# Fitting a Helical Minibinder to an Immunity Protein 35 Domain

A binder for this site has to satisfy two kinds of surface at once. Greasy side chains lie next to exposed backbone that wants hydrogen-bonding partners, and charged groups of both signs sit around them. A side chain that suits one of these neighbors can easily offend the next. The target is an immunity protein 35 domain-containing protein from *Microbacterium*, and the sequence shown may be one domain of it. The binder is an 85-residue helical minibinder. Everything below, structures and outcomes alike, was computed by a model that scores interfaces; nothing was measured in a laboratory.

Target sequence: MSARTAEEARRLVEASLQQSTAEDGIERIVLGDPAESGRHWVFFYQGRGYVESGDIDAMLIGNAPIVVPKDGGAPFALPTVRDVDAQIRALDSEDHPIGSSPA

Starting binder: SVPAWQREMQRRAVERARALERELRADGSLTRRQKVRRAEEAAEDFLEVAEEQAERHGGVEESQVLATYESFGDRLARVVERVAQ

Computed backbone of the complex, before any changes:
């Protein structure tokens, strides 16, 4: 079983963002390299017109990062932009009972 | 893709930011502090709408409502900076 690379994950995210653009007309661009956790790739993005030319009309608000599980499954947006690191830690821990506590 | 509530708030944010910019440009007597206060009032109005729409759509976390409000405030701050140039 092989995990997705950052590049494979990016392509999935870009497809998802194209769908979002089709819904509201705002072109999106992935910002930099993804963050990596133990089980997930995390992609931040913003409106392309805002990033490239400062077009305030293209500025997305509340654009929660898109997560790609390394081991498969569809990309999904985090439910909130708040405390992204904590949310990712929680996702990484969901299927890891041995690493939960030293009891 | 983009949740319906988030798409609705994005559309409203564009409309409201444009309206604020027109208001600020139309009144050349406003100081920078007055422009900031107008933007703060617009952000507060947006929060009320965001909360109301979150109840209607359902399934929207309160932390995301708050984060979207704060992000909109950041957008309005940029509008103020551009008008103040």

In the starting model, helix 1 and helix 3 of the binder made most of the contacts. The target offered a loop running from Met59 to Gly62, a nonpolar patch at Ile56, acidic Glu23 and Asp57, and a second loop from Pro79 to Arg82. Each round below applied its edits to the template, meaning the best design so far. Both proteins have an Arg82, so the text always says which is meant.

## Helix 1 at the Met59–Ile61 loop

Round 1 tested Gln10→Glu/Glu70→Gln. The binder's Gln10, on helix 1, lay against the target's Ile26 and Leu60, and its side chain hydrogen-bonded to the backbone of Met59 and Ile61. Glu70, on helix 3, formed a salt bridge with the target's Arg82. The pair is predicted to be strongly damaging, so the template stayed as it was. The model gave no reliable placement for the variant, leaving its new contacts unreadable. One plausible reason is charge: the pair put one beside nonpolar residues and removed another that faced an arginine.

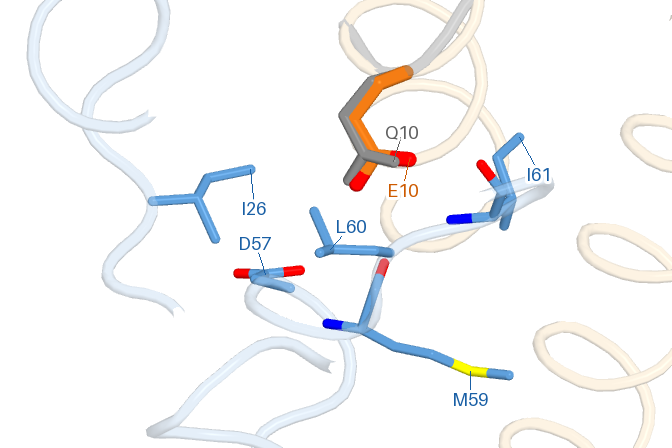
Gln10→Glu laid onto the earlier design's pose, with the old side chain in gray, the new one in orange, and the target's Ile26, Asp57, Met59, Leu60 and Ile61 in blue. In every panel, a dashed line is a polar contact in that particular model; only those that persist from model to model count as bonds in the text.

Round 2 repeated Gln10→Glu with a different partner, Leu66→Thr. Leu66, on helix 3, made only slight contact with the target's Arg82. This combination too is predicted to impair binding severely, and the template was kept. Again no trustworthy pose emerged. The shared edit makes position 10 a suspect, but Glu10 was never tried alone.

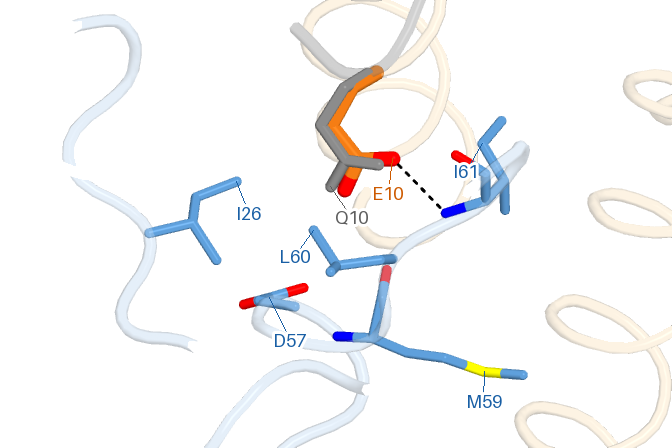
Gln10→Glu beside the target's Ile26, Asp57, Met59, Leu60 and Ile61.

## Helix 3 facing Ile61, Thr80 and Tyr50

Round 3 combined Leu66→Ile/Phe72→Leu, both on helix 3. Leu66 grazed the target's Arg82, and Phe72 grazed its Ile61. Modest as these swaps look, they are predicted to be strongly damaging together, and the template did not change. The variant's pose was too uncertain to interpret, and such light starting contacts do not explain so large a drop.

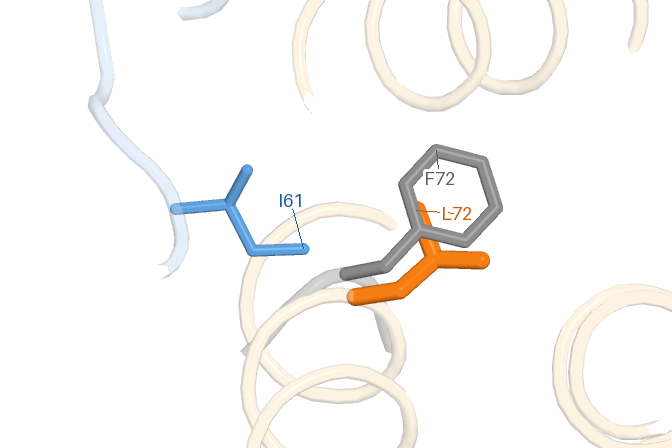
Phe72→Leu near the target's Ile61.

Round 4 tested Gln64→Ile/Arg78→Lys. The side chain of Gln64 hydrogen-bonded to the backbone of the target's Gly62 and Val81 and rested on Thr80. Further along helix 3, Arg78 both hydrogen-bonded to Tyr50 and lay against it. The edits are predicted to impair binding, and they were not carried forward. Ile64 settled against Pro79, while Lys78 touched Tyr50 and Ile56 without the hydrogen bond. The likely cost was polar: isoleucine's side chain cannot form hydrogen bonds.

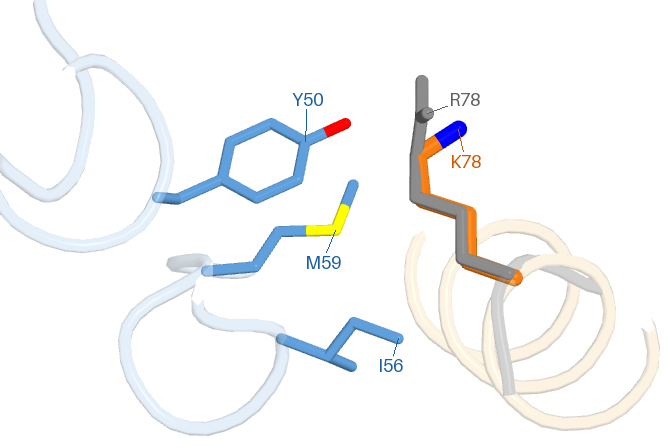
Arg78→Lys beside the target's Tyr50, Ile56 and Met59.

Round 5 paired Gln64→Arg with Ala67→Asp. Gln64 had the contacts just described, and Ala67, nearby on helix 3, lightly met the target's Thr80, Val81 and Arg82. This pair is also predicted to be damaging, so the template stood. Arg64 only skimmed Gly62 and Thr80. Asp67 did gain contact with Thr80 and a hydrogen bond to the backbone of Val81, but the binder's Arg7 lost its salt bridge and packing with Glu23. The new bond probably did not repay those losses.

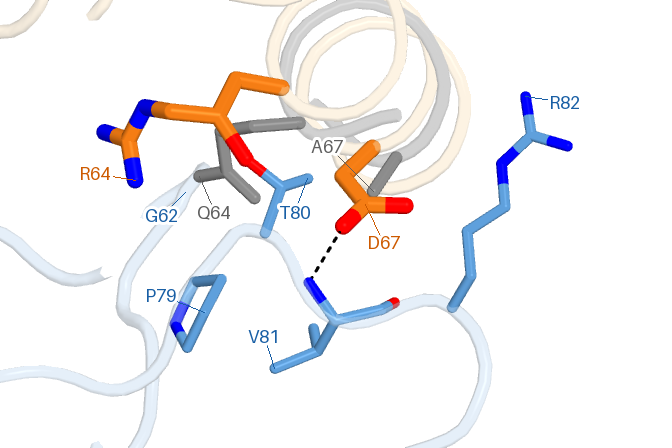
Gln64→Arg and Ala67→Asp beside the target's Gly62, Pro79, Thr80, Val81 and Arg82.

Round 6 returned to two earlier positions with Leu66→Met/Phe72→Trp. The old residues were those of round 3, in slight contact with the target's Arg82 and Ile61. The outcome is predicted to be strongly damaging, and the template was retained. No dependable pose was available. Phe72 had now been replaced by both a smaller and a larger side chain, so its size may matter, though position 66 changed each time as well.

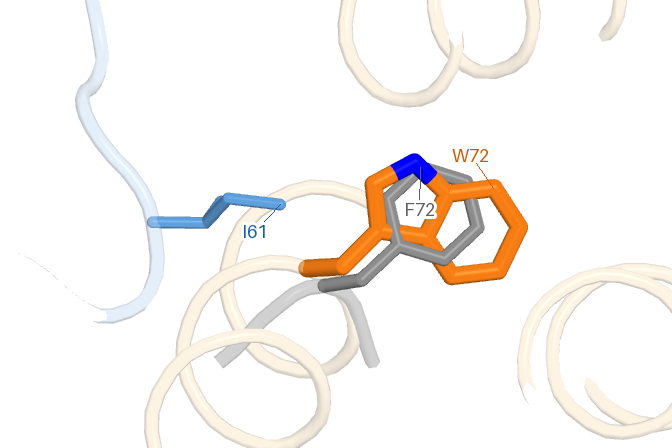
Phe72→Trp laid onto the earlier design's pose, near the target's Ile61.

Round 7 tried Gln64→Ile/Thr68→His. Gln64 still held the backbone of Gly62 and Val81, and Thr68, one helical turn on, lay against Ile61. Together the edits are predicted to impair binding badly, and neither entered the template. The model could not place the variant with confidence. Losing the polar contacts of Gln64 may have contributed; the share due to His68 cannot be separated.

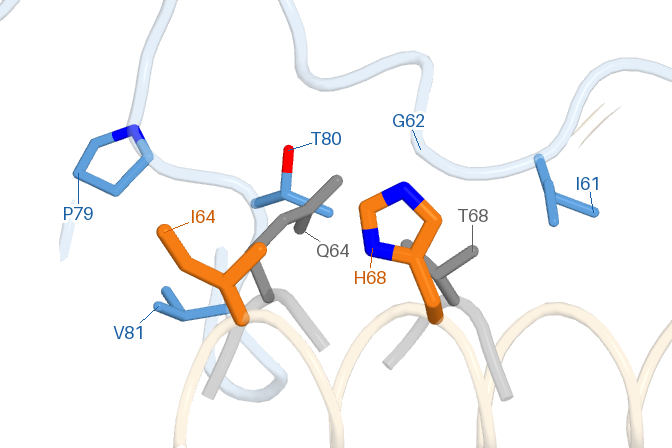
Thr68→His and Gln64→Ile beside the target's Ile61, Gly62, Pro79, Thr80 and Val81.

## Helix 3 along the Ile56 patch and the Pro79–Arg82 loop

Round 8 changed two arginines of the binder, Arg75→Val/Arg82→Ser. Arg75 lay across Ile56 and Met59 and hydrogen-bonded to the backbone of both. The binder's Arg82 rested on Ile56. A strongly damaging effect is predicted, and the template was unchanged. With no reliable pose, the explanation stays tentative: both replacements are much shorter and may not have covered the same surface.

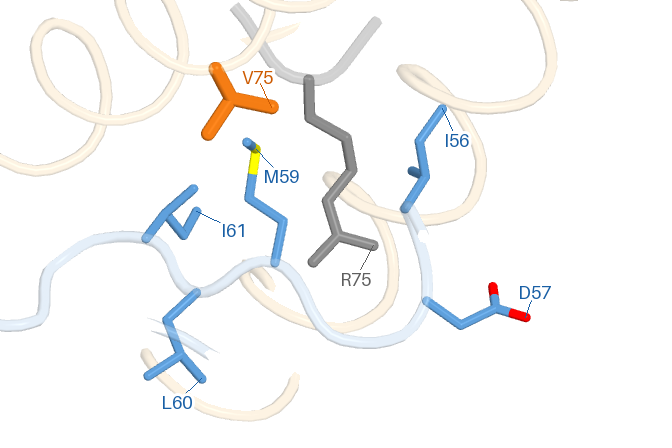
Arg75→Val beside the target's Ile56, Asp57, Met59, Leu60 and Ile61.

Round 9 tested Ser63→His/Glu70→Thr. Ser63, at the start of helix 3, hydrogen-bonded to the target's Thr80, while Glu70 held its salt bridge with the target's Arg82. The pair is predicted to be damaging and was left out of the template. His63 reached Pro79, packing there and hydrogen-bonding to its backbone. Thr70 still touched the target's Arg82, but uncharged threonine cannot form a salt bridge, which may explain part of the loss. Arg7 also let go of Glu23.

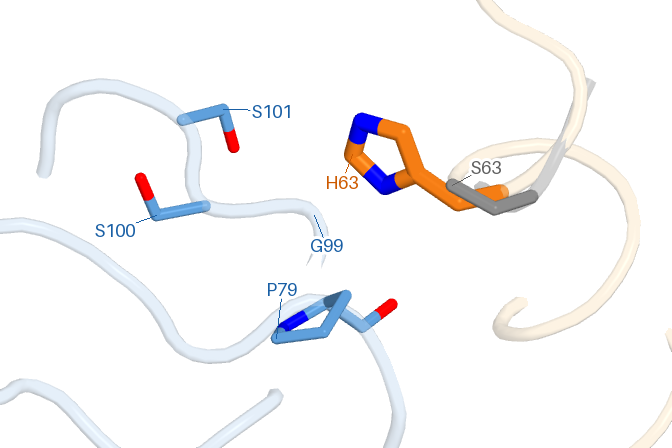
Ser63→His with the old binder laid onto the new pose, beside the target's Pro79, Gly99, Ser100 and Ser101.

Round 10 joined Gln64→Ile to Ala67→Asn. The template had Gln64 bonded to the backbone of Gly62 and Val81, with Ala67 lightly meeting Thr80, Val81 and the target's Arg82. Binding is predicted to be impaired, so the template remained. Ile64 moved onto Pro79 and Asn67 onto Val81, while Arg7 lost its packing on Glu23. As in round 4, nonpolar contact at position 64 seems a poor exchange for hydrogen bonds.

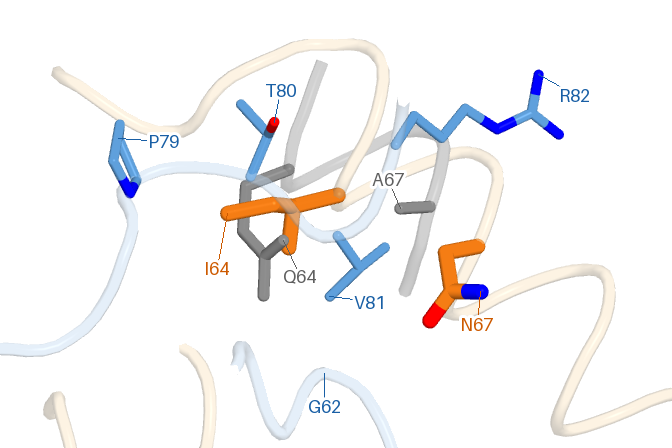
Ala67→Asn and Gln64→Ile beside the target's Gly62, Pro79, Thr80, Val81 and Arg82.

Round 11 tested Asp74→Ala/Arg82→Glu. Asp74 had no lasting contact with the target, and the binder's Arg82 lay against Ile56. The result is predicted to be strongly damaging, and the template was kept. The variant's pose could not be trusted. Reversing the charge at position 82 is the more conspicuous change, but the contacts do not settle the cause.

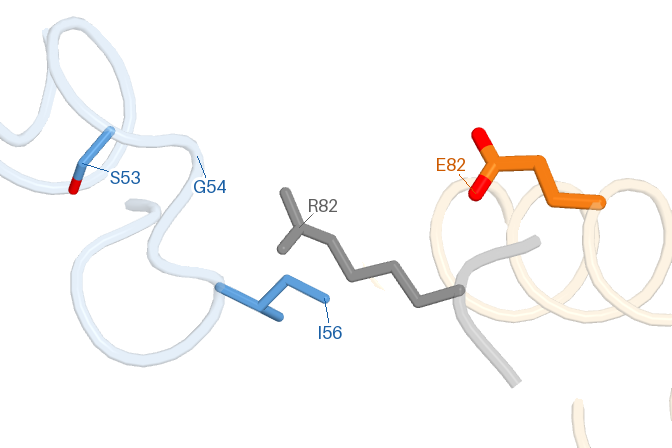
Arg82→Glu laid onto the earlier design's pose, beside the target's Ser53, Gly54 and Ile56.

## Helix 2 at Ile61, and the Ile56–Met59 patch

Round 12 moved to helix 2 with Phe46→Val, joined by Asp74→Glu on helix 3. Phe46 packed against Ile61; Asp74 made no lasting contact. The edits are predicted to be damaging and were not adopted. Val46 lost touch with the target, plausibly because it is smaller than phenylalanine. Glu74 merely skimmed Met59. Ala67 gained contact with Thr80 and Val81, while Arg7 lost its packing on Glu23.

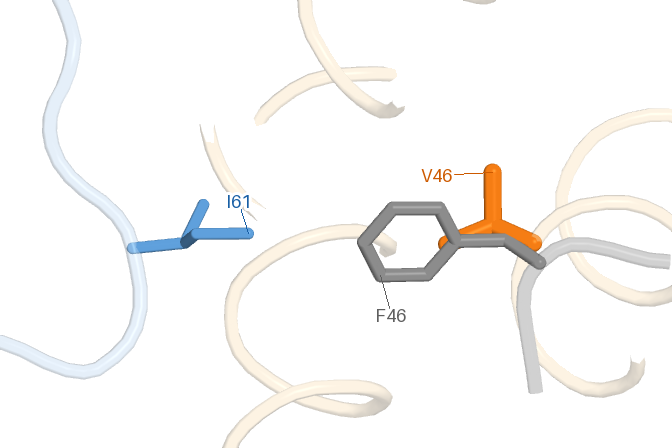
Phe46→Val near the target's Ile61.

Round 13 tested Glu61→Val/Arg75→Met. Glu61, in the loop before helix 3, touched Pro79. Arg75 lay on Ile56 and Met59 and hydrogen-bonded to their backbone. This pair is predicted to be advantageous, and both edits entered the template. Val61 made no lasting contact. Met75 gave up the hydrogen bonds but stayed against Ile56 and Met59, where a long, uncharged side chain probably suits the nonpolar surface. The two edits were not tested apart.

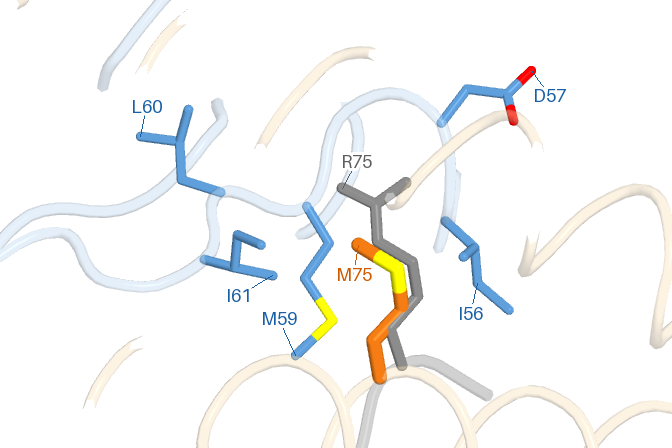
Arg75→Met beside the target's Ile56, Asp57, Met59, Leu60 and Ile61.

## The Thr80 edge and the Gly62 loop

Round 14 applied Ser63→Asp/Val80→Ile to the new template. There, Ser63 had only slight contact with Thr80 and the target's Arg82, and Val80 had none that lasted. The edits are predicted to improve binding, and both were carried forward. Asp63 itself only skimmed Thr80, and Ile80 touched nothing steadily. Around them, Gln64 settled on Pro79 and Thr80 and Ala67 on Thr80, while Ala13 lost Ile61. These shifts do not clearly explain the gain.

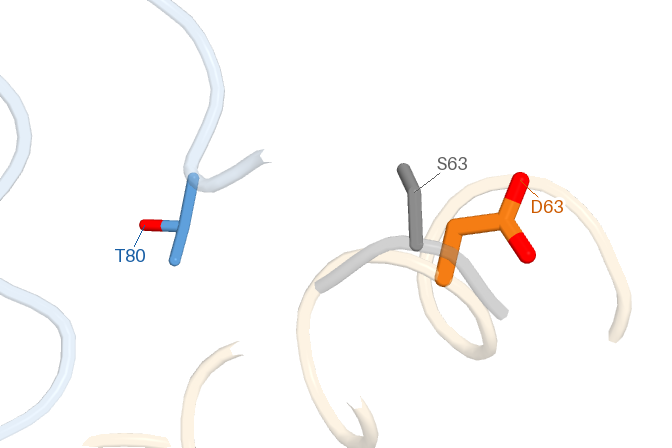
Ser63→Asp near the target's Thr80.

Round 15 combined Gln6→Glu/Thr68→His. Gln6, on helix 1, hydrogen-bonded to the backbone of Gly62, and Thr68 packed against Ile61 and Gly62. The pair is predicted to be advantageous, and it became part of the template. Glu6 lost its steady contact, whereas His68 kept both of its neighbors. Elsewhere, Asp63 formed a salt bridge with the target's Arg82, and Leu66 and Ala67 moved onto that arginine as Gln64 and Ala67 left the Pro79–Thr80 edge. The opposite charges of Asp63 and the arginine offer a likely, partial explanation.

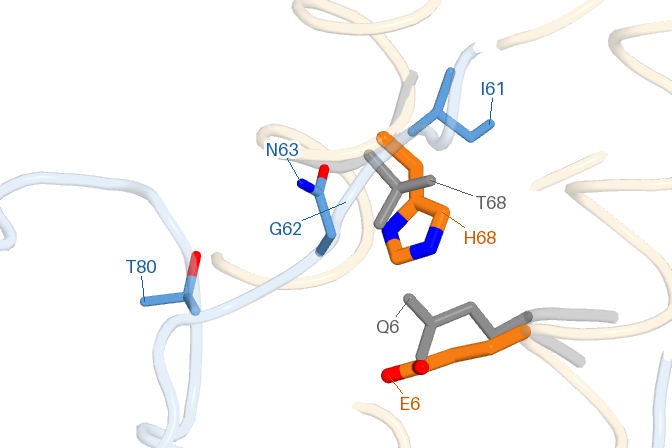
Thr68→His and Gln6→Glu beside the target's Ile61, Gly62, Asn63 and Thr80.

Round 16 tested Val2→Ser/Ser71→Ile. Val2, in the loop before helix 1, packed on Ser20, and its backbone hydrogen-bonded to Glu23. Ser71 lay against Ile61 and hydrogen-bonded to the backbone of Gly62. The change is predicted to be tolerated, with binding about the same, so the template was not replaced. Ser2 lost its contacts, and Ile71 kept only Ile61. Phe46 left Ile61 and Glu70 lost its salt bridge, but Asp63 and Ala67 gained packing around Thr80 and Val81. Gains and losses may roughly have offset each other.

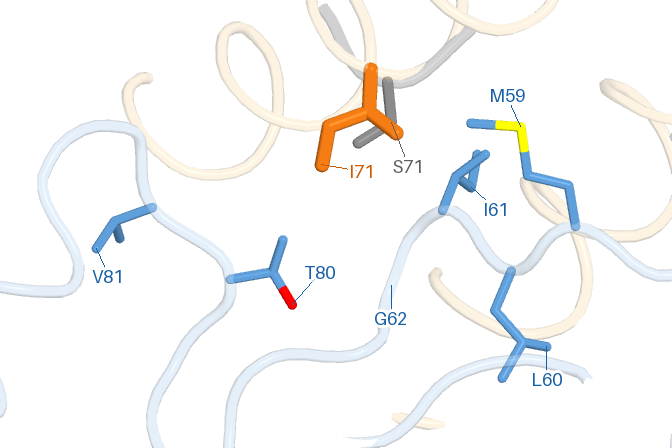
Ser71→Ile beside the target's Met59, Leu60, Ile61, Gly62, Thr80 and Val81.

## The Asp57 and Arg82 contacts

Round 17 tested Val14→Ile/Glu70→Pro. Val14, on helix 1, packed against Asp57, and Glu70 both packed on the target's Arg82 and formed a salt bridge with it. The pair is predicted to be strongly damaging, and the template was left alone. No reliable pose was obtained. Proline fits poorly within a helix and carries no charge, so Pro70 is the likelier culprit, though Ile14 was not tested separately.

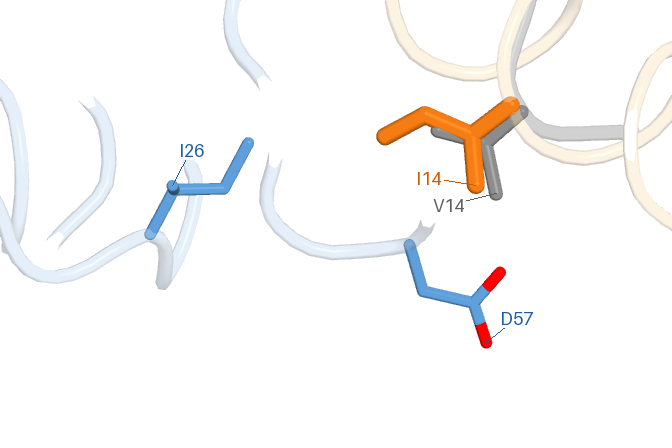
Val14→Ile laid onto the earlier design's pose, beside the target's Ile26 and Asp57.

The best design was therefore the template from round 15, carrying Gln6→Glu, Glu61→Val, Ser63→Asp, Thr68→His, Arg75→Met and Val80→Ile. It is predicted to bind far better than the starting design.

Final binder: SVPAWEREMQRRAVERARALERELRADGSLTRRQKVRRAEEAAEDFLEVAEEQAERHGGVVEDQVLAHYESFGDMLARVIERVAQ

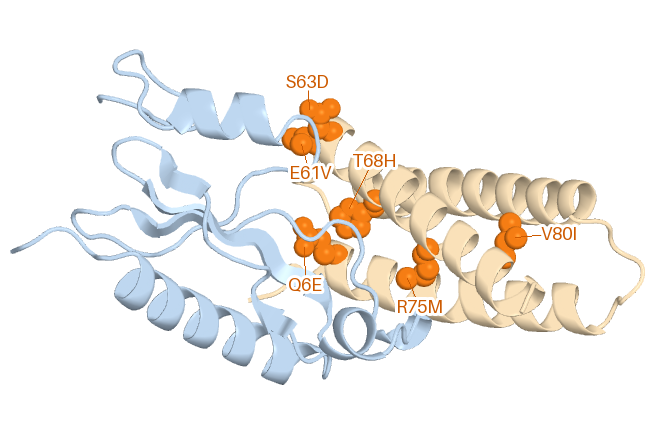
The whole final complex, with the target in pale blue, the binder in pale orange, and side chains that differ from the start as orange spheres.

## What this target wants from a binder

The predictions favor a neutral, polar side chain at position 10, where glutamine meets Ile26 and Leu60 and hydrogen-bonds to the backbone of Met59 and Ile61. Glutamate failed there twice, each time with a partner edit. Around Ile61, they favor keeping Phe46 and Phe72, with histidine acceptable at position 68 in the later template. Ser71 can apparently become isoleucine at little cost, at least alongside Val2→Ser.

At the Ile56–Met59 patch, a long, uncharged side chain such as Met75 looks suitable, while the short valine appeared only in a damaging pair. Arg78 and the binder's Arg82 are best kept: lysine at 78, and serine or glutamate at 82, all came with predicted losses.

Facing the target's Arg82, the modelled interface favors acidic residues at 63 and 70. Every replacement of Glu70 accompanied a loss, and proline there is best avoided. Leu66 also appears worth keeping, since threonine, isoleucine and methionine all occurred in strongly damaging pairs.

Position 64 calls for more caution. Isoleucine and arginine fared poorly there in the starting template, yet Gln64 has no steady contact in the final model, so its importance may have faded. Because every round changed two residues, all these preferences remain provisional until single edits, and then experiments, test them.